The target is a PqqD family protein from Dyadobacter.

Target sequence: MKYQLTSDQISSKVAGETVILNHNKGAYFGLDEVGVLIWDTLEKGPQTIDSLCDVVTQTYDVDMDTCKEDIDSLLKDLISEKLVEEIK

Starting nanobody: QVQLQESGGGLVQAGGSLRLSCAASGSLAKFYSVGWYRQAPGKQRELVAHSLSDGSTNYADSVKGRFTISRDNAKNTVYLQMNSLKPEDTAVYYCNAEKEFKMGFSINYWGQGTQVTVSS

The two are predicted to dock like this:
């Protein structure tokens, strides 16, 4: 299963924080350092849970099984918020 | 996704009271923070009050002792009781809810705002 960013986002910095805007939803997304790494990786093109976890575990000391669970949970939330979509 | 809808704003005389309500379309119990911000014409949006998931509350110094935030998770509603209102309290009041996701993502939902006008 691959995941990619939807086409409806605008990202920018506000007070040094990366902010993702969805003009049609009245919601703003904030990112910390790990979040920025994941977001930047998705901006490069479609990703799998495994490829996102490879990127995260190369930088941060996190267990791979925990990373996969947390990334899976994140992607479900981002799909629910229409930031991310599944592709074949 | 959660939608927030404010109500209870209006025109009130100085010294009066208003109660604002914010109805959420989803469960408020899952949010890290729910609260109220306000923005007067020509000013920056400022925190008025918020209620954290651990039950603690915080207030701006300018409203301490006069305003009380509360929430009813069963009704998915946040309230702001505003007593001893002053002309300086005149602003658009916005409901806000913040949820943290995994891996360093967070989301803030905002309502469209309700006008409070306090006449002298």

Every structure and every binding effect described here is computed; none has been measured in a laboratory.

The first edit to the nanobody is N108->G, and it is predicted to make binding stronger. Position 108, counted straight along the chain, lies in CDR3, the nanobody's third variable loop, which supplies most of the interface. N108 meets the target only through its backbone, in a hydrogen bond with the backbone of the target's Y28, and G108 keeps that bond. What changes is the surroundings: the binder's N96 and E98 now hydrogen-bond to Y28, and E98 also lies against its ring. Y109 no longer packs on the target's E81, though its hydrogen bond there remains. A likely reason for the gain is size, since glycine leaves more room beside Y28 for these neighbours. G108 is carried forward, and the improved design becomes the parent, the running best against which the next variant is judged.

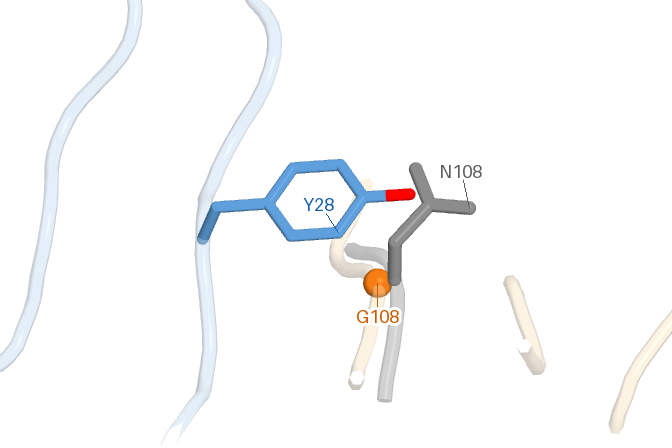
Close-up of N108->G, with the old side chain in gray, the new residue in orange and the target's Y28 in blue. Each close-up shows one of several predicted models, with close polar atoms joined by dashes; some don't hold up in repeat predictions, and the text doesn't count them.

The next variant combines E98->R + K102->A + F105->Y, all in CDR3. What happens to predicted binding with these edits is that it goes down, and by a large amount. In the parent, E98 touches Y28, K102 forms a salt bridge with the target's D70, and F105 is buried among L31, G35, I38, W39, L74 and L78. In the variant the nanobody settles in a different pose. R98 pairs with E17 instead, A102 reaches D70 only through a backbone hydrogen bond, and Y105 packs on V34, D70 and L74 while its side chain bonds to the backbone of D70. The new polar contacts probably do not repay the loss of the greasy pocket around F105, but the edits came together and none can be blamed alone. The parent is unchanged.

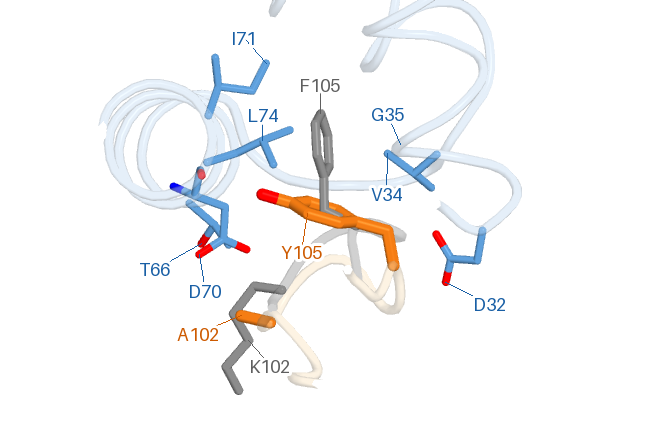
Close-up of K102->A and F105->Y, with the old binder laid onto the new pose and target residues including D70, L74, V34 and G35 drawn.

A29->L + E100->L + G108->N follows, which puts asparagine back at position 108. Of the two, the parent and this variant, the better predicted binder of the target is the parent. Position 29 is in CDR1 and position 100 in CDR3, and neither has a steady contact with the target before or after the edits. N108 keeps the backbone bond to Y28, but the contacts of N96 and E98 with that tyrosine disappear. This mirrors the first comparison and fits the idea that a side chain at 108 crowds its neighbours, although the leucines could also contribute. The parent keeps G108.

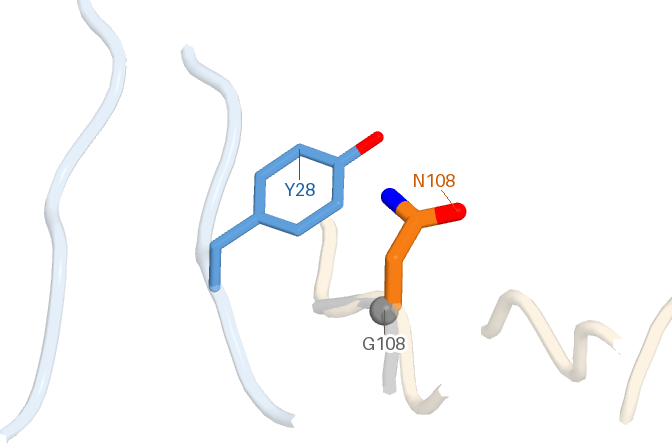
Close-up of G108->N beside the target's Y28.

The single edit N96->I comes next, near the start of CDR3. With N96->I, binding is predicted to weaken. N96 hydrogen-bonds to the target's Y28; I96 cannot do so through its side chain, and packs against the tyrosine instead. Because nothing else is altered, the drop belongs to this edit. The likely reason is polarity: greasy contact with Y28 seems a poor exchange for a hydrogen bond. N96 stays in the parent.

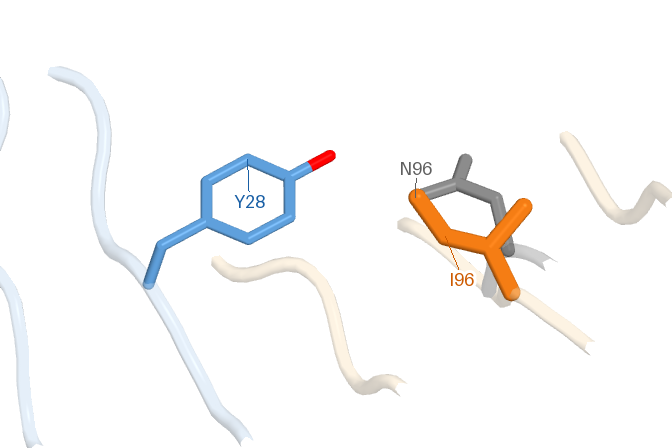
Close-up of N96->I beside the target's Y28.

S106->L changes a CDR3 residue that faces the target's G30. Following this edit, the target is expected to be bound about as well as by the parent. S106 and G30 are joined backbone to backbone, and L106 preserves that link while adding some packing on G30. The extra contact brings no visible benefit, perhaps because glycine offers a side chain so little to pack against. With no gain to keep, the parent retains serine.

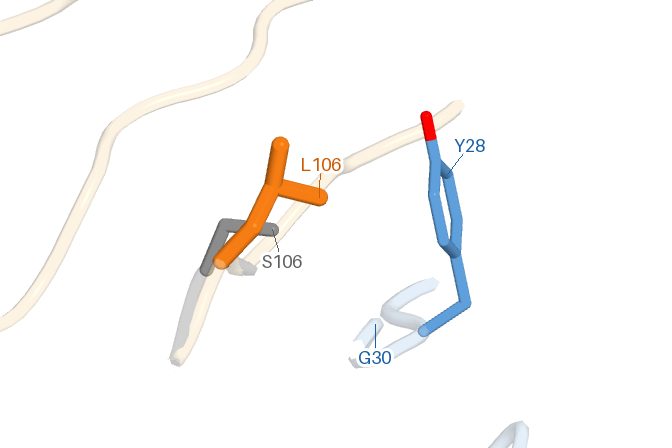
Close-up of S106->L, with the target's Y28 and G30 drawn.

The same position is then stripped of its side chain with S106->G, which is predicted to make binding weaker. The backbone bond to G30 survives here too. Elsewhere, the binder's M103 gives up its packing on the target's C67 and touches L74 instead. That is a small rearrangement, and the contacts do not clearly explain the loss. Taken with the leucine result, it suggests only that position 106 tolerates a larger side chain better than none. The parent still carries S106.

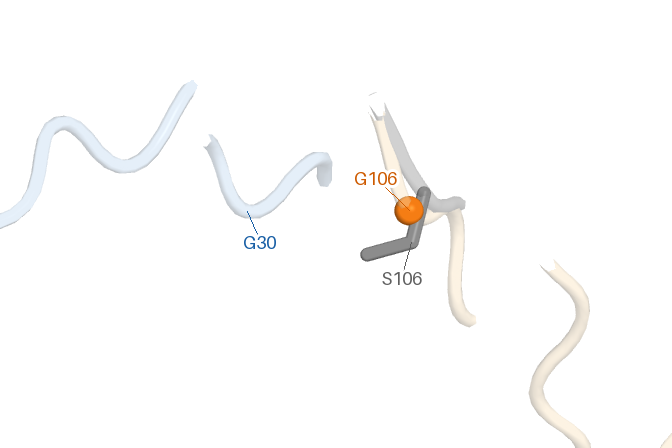
Close-up of S106->G beside the target's G30.

S33->D + F101->L + I107->V reaches into both CDR1 and CDR3. What happens to predicted binding with these edits is that it goes up. D33, in CDR1, has no steady contact with the target, and neither did S33. F101 packs on L74, D77, L78 and E81, whereas the smaller L101 keeps only L74 and D77. I107 packs on A27, F29 and E81, whereas V107 keeps only F29. Y109 regains its packing on E81. Overall the edited side chains touch less of the target, so the contacts do not explain the improvement, and it cannot be assigned to any one edit. D33, L101 and V107 all enter the parent.

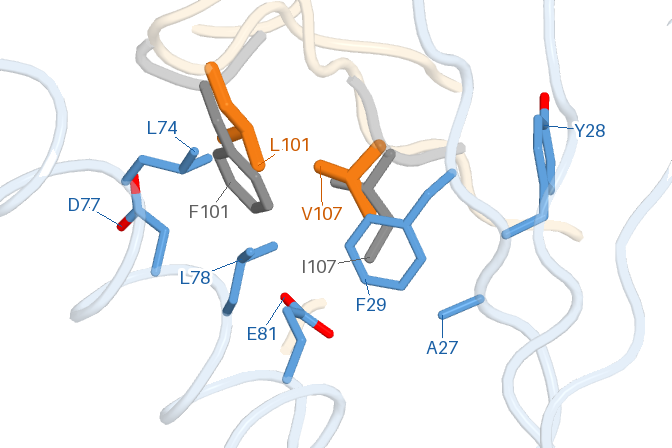
Close-up of F101->L and I107->V, with target residues including F29, L74, D77 and E81 drawn.

Three more CDR3 positions change in E98->Y + G104->K + V107->M. Of the two, the parent and the variant, the better predicted binder is the parent, by a wide margin. E98 hydrogen-bonds to Y28 and packs on it; Y98 has no steady contact. G104 bonds backbone to backbone with the target's D32, but K104 loses that bond and only grazes E33 and V34. M107 stays on F29 and adds E81. The added packing at 107 evidently does not make up for what goes missing. A long side chain may simply not fit where G104 sits, though the trio cannot separate that from the change at 98. The parent is kept as it was.

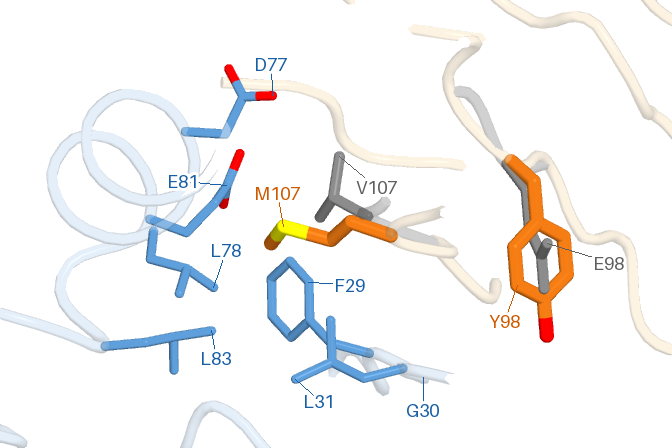
Close-up of E98->Y and V107->M, with the old binder laid onto the new pose and target residues including F29, L78 and E81 drawn.

F105->N tests the buried aromatic residue by itself. With this edit, binding is predicted to weaken greatly. F105 fills a largely greasy pocket made by the target's L31, G35, I38, W39, L74 and L78. With N105 the modelling no longer settles on a reliable arrangement, so no new contacts can be described. The inference is straightforward: asparagine is smaller and polar, and suits such a pocket badly. F105 remains in the parent.

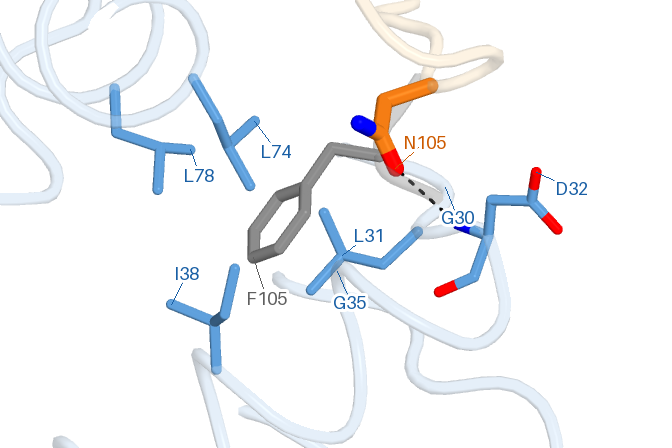
Close-up of F105->N, with the target's G30, L31, D32, G35, I38, L74 and L78 drawn.

Y109->L alters the end of CDR3, next to the target's A27 and E81. Following this edit, the target is expected to be bound worse than by the parent. Y109 packs on both residues and hydrogen-bonds to E81. L109 keeps A27 but leaves E81, whose acidic group gains a hydrogen bond from the binder's Q1 instead. That substitute does not appear to be enough. Leucine has no polar group to offer E81, which probably accounts for the loss, and Y109 stays.

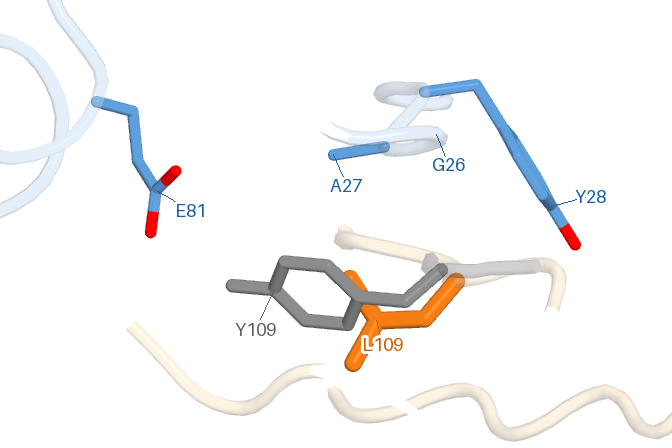
Close-up of Y109->L, with the target's G26, A27, Y28 and E81 drawn.

F105->P + G108->S + Y109->S is predicted to make binding much weaker. The parent has F105 in the greasy pocket, G108 on the backbone of Y28, and Y109 on A27 and E81. The variant gives no trustworthy pose, so the fate of each contact is unknown. Losing the large aromatic group at 105 is a plausible main cause, given what asparagine did there, but the serines may add to the damage. The parent does not change.

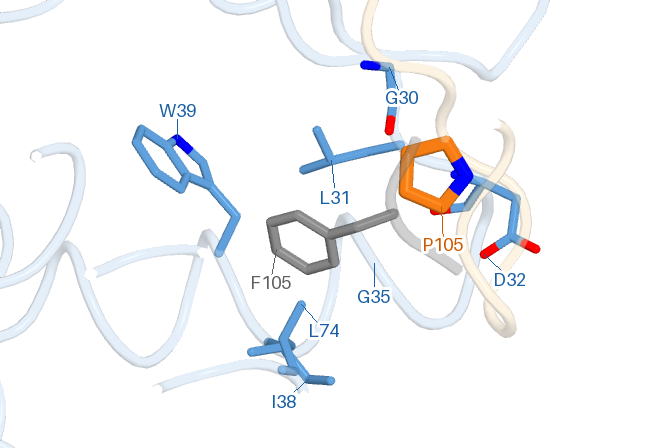
Close-up of F105->P, with the variant laid onto the earlier design's pose and target residues including L31, G35, I38, W39 and L74 drawn.

A29->L + K99->L + F105->W brings a larger aromatic residue to the same pocket. What happens to predicted binding with these edits is that it goes up. W105 still packs on L31, G35, W39, L74 and L78; it releases I38 and adds I20, F29 and L83. The side chain of S106 now also bonds to the backbone of G30, while W110, in the framework just after CDR3, loses its backbone bond with G26. L29 and L99 have no steady target contact, like the residues they replace. The broader greasy contact of tryptophan is the likeliest source of the gain, but the leucines were not tested apart from it. All three edits are carried forward in the new parent.

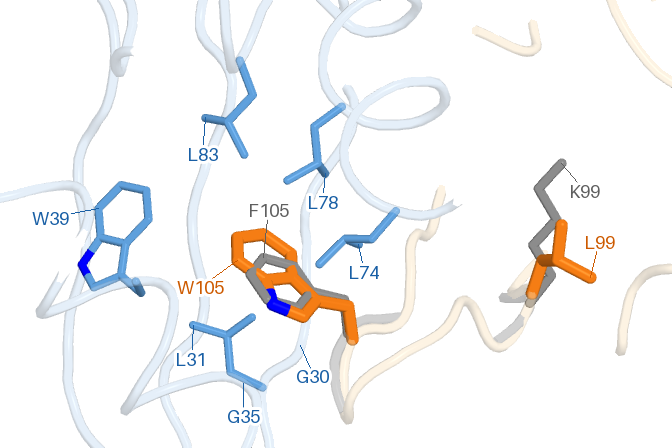
Close-up of K99->L and F105->W, with target residues including L31, W39, L74, L78 and L83 drawn.

Next comes K102->S + S106->V + Y109->F. Of the two, the parent and the variant, the better predicted binder is the parent. S102 still packs on D70, as K102 does. V106 keeps the backbone bond to G30 but loses the one made by the serine side chain. F109 stays on A27 and drops its packing and hydrogen bond at E81. Phenylalanine lacks the tyrosine's hydroxyl, so the loss at E81 resembles that seen with leucine. The combination still leaves the blame shared, and the parent stands.

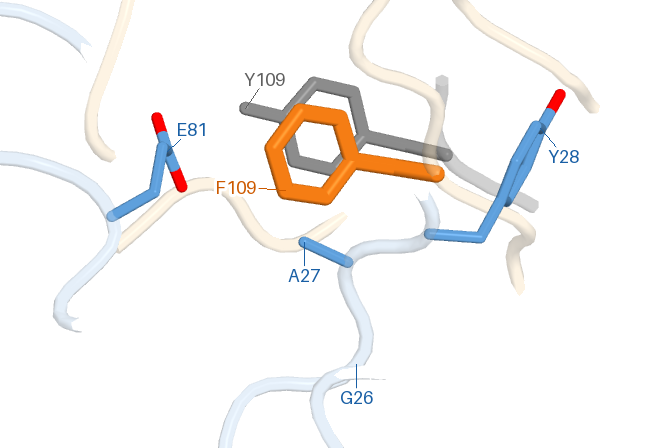
Close-up of Y109->F, with the target's G26, A27, Y28 and E81 drawn.

N96->H + S106->R + G108->D places bulkier groups along the same stretch. With these edits, binding is predicted to weaken by a large amount. H96 has no steady contact, and E98, though unedited, also loses its bond and packing at Y28. R106 and D108 keep their backbone bonds to G30 and Y28, but the side-chain bond from S106 to G30 is gone. The intact backbone pairing is clearly not sufficient. Crowding around Y28 is a reasonable suspicion, with no single edit isolated. The parent holds.

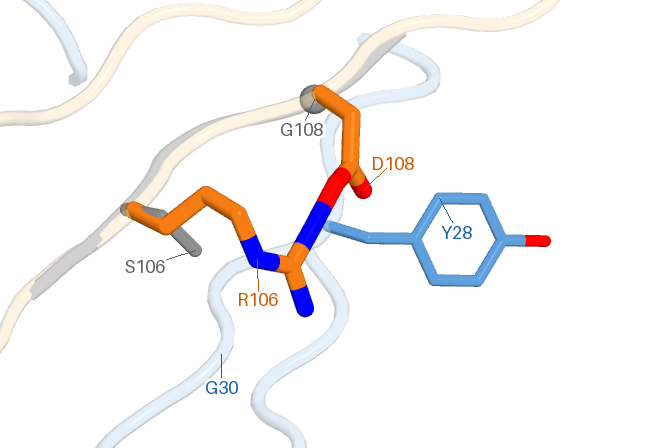
Close-up of S106->R and G108->D, with the target's Y28 and G30 drawn.

The variant N96->L + G104->E + G108->Y also replaces two glycines with larger residues. Following these edits, the target is expected to be bound far worse than by the parent. N96 bonds to Y28, and G104 and G108 pair through their backbones with D32 and Y28. None of this can be traced in the variant, because no dependable pose emerges. Added bulk at the glycines may be what the interface cannot absorb, but the shares are unknown. The parent is retained.

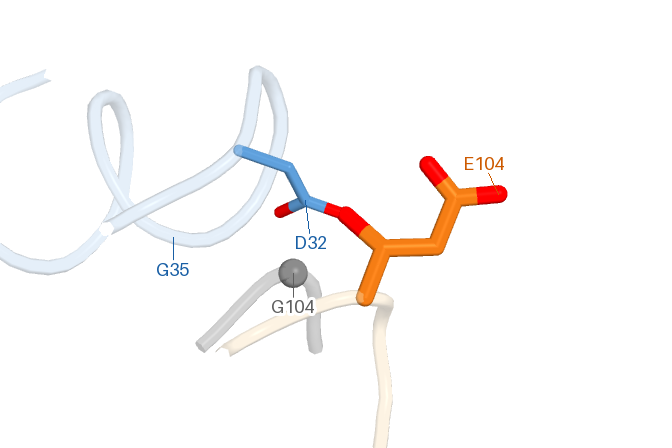
Close-up of G104->E, with the target's D32 and G35 drawn.

G108->R examines one of those glycines alone, and it is predicted to make binding far weaker. R108 still forms the backbone bond with Y28. Yet N96 and E98 both lose their hydrogen bonds to that tyrosine, and E98 its packing. With only one residue altered, the fault lies with the arginine, whose large side chain probably displaces these neighbours. G108 stays in the parent.

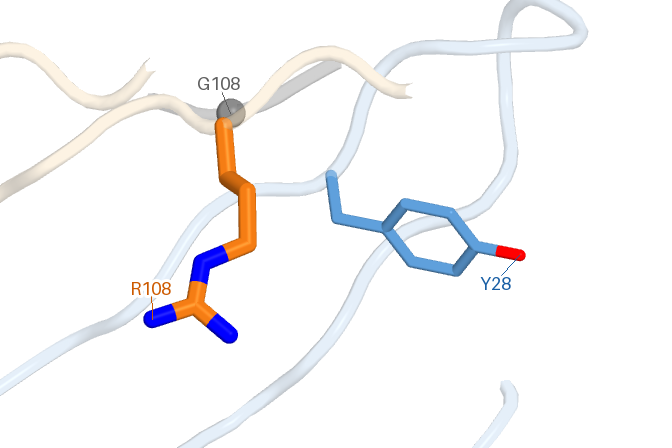
Close-up of G108->R beside the target's Y28.

G104->I + G108->R + Y109->F repeats that arginine in company. What happens to predicted binding with these edits is that it goes down a long way. In the parent, G104 pairs with D32, G108 with Y28, and Y109 holds A27 and E81; the variant yields no reliable pose in which to follow them. R108 is harmful enough alone to account for much of this, so the contributions of I104 and F109 stay open. The parent is not replaced.

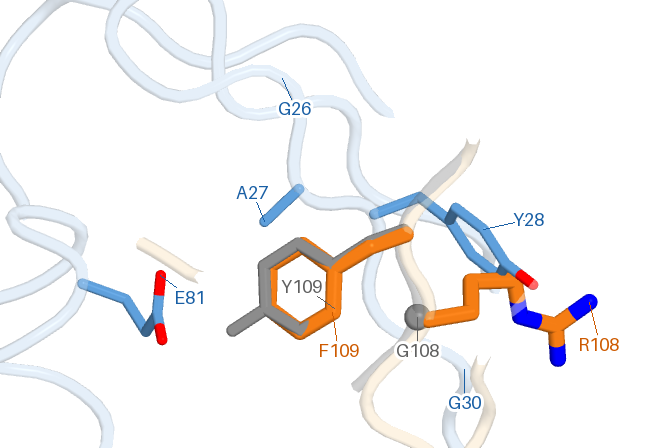
Close-up of G108->R and Y109->F, with the variant laid onto the earlier design's pose and the target's G26, A27, Y28, G30 and E81 drawn.

The best design overall is therefore the parent formed with W105. It differs from the starting nanobody by A29->L, S33->D, K99->L, F101->L, F105->W, I107->V and N108->G, and it is predicted to bind far better than the start.

Final nanobody: QVQLQESGGGLVQAGGSLRLSCAASGSLLKFYDVGWYRQAPGKQRELVAHSLSDGSTNYADSVKGRFTISRDNAKNTVYLQMNSLKPEDTAVYYCNAELELKMGWSVGYWGQGTQVTVSS

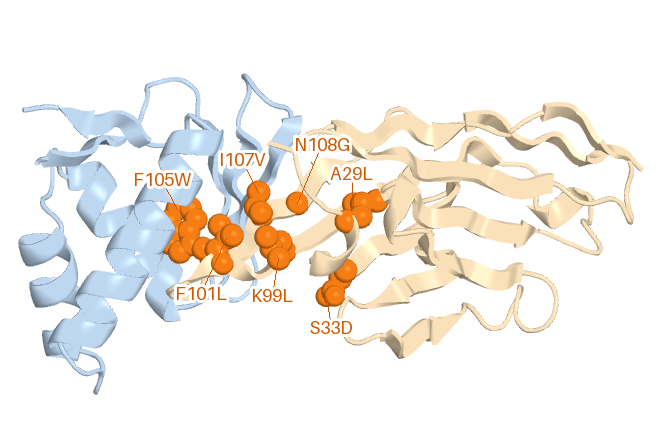
The whole final complex, with the target in pale blue, the binder in pale orange and the side chains that differ from the start as orange spheres.

The predictions favor a binder whose CDR3 runs along the target's strand residues from Y28 to L31 and places a large aromatic side chain at position 105. That residue should be greasy and broad enough to fill the pocket lined by L31, W39, L74 and L78. Phenylalanine serves, and tryptophan appears to serve better, though it arrived with other edits. Asparagine alone is very damaging there, and tyrosine and proline appear only in variants that fare badly.

Around Y28 the target favors glycine at 108, with N96 and E98 free to make polar contacts. Arginine at 108 is clearly harmful, and isoleucine at 96 is a plainer loss. Position 109 favors tyrosine, which can both pack on A27 and hydrogen-bond to E81; leucine alone is worse, and phenylalanine did not help in the combinations tried. At 104, glycine is the safe choice, since lysine, glutamate and isoleucine all occur in much weaker variants, but never alone. Position 106 accepts serine or leucine about equally and does worse with glycine.

Other lessons are looser. Leucine at 101 and valine at 107 belong to a successful group, without proof that either helps. K102 lies against D70, where a positive charge makes sense, but its replacements were always accompanied by other edits. M103 packs on V34, I38, C67 and I71 and was never varied, so its importance is only suggested by its contacts. Above all, keeping the backbone bonds is not enough: the predictions also call for a filled greasy pocket and uncrowded polar contacts at Y28.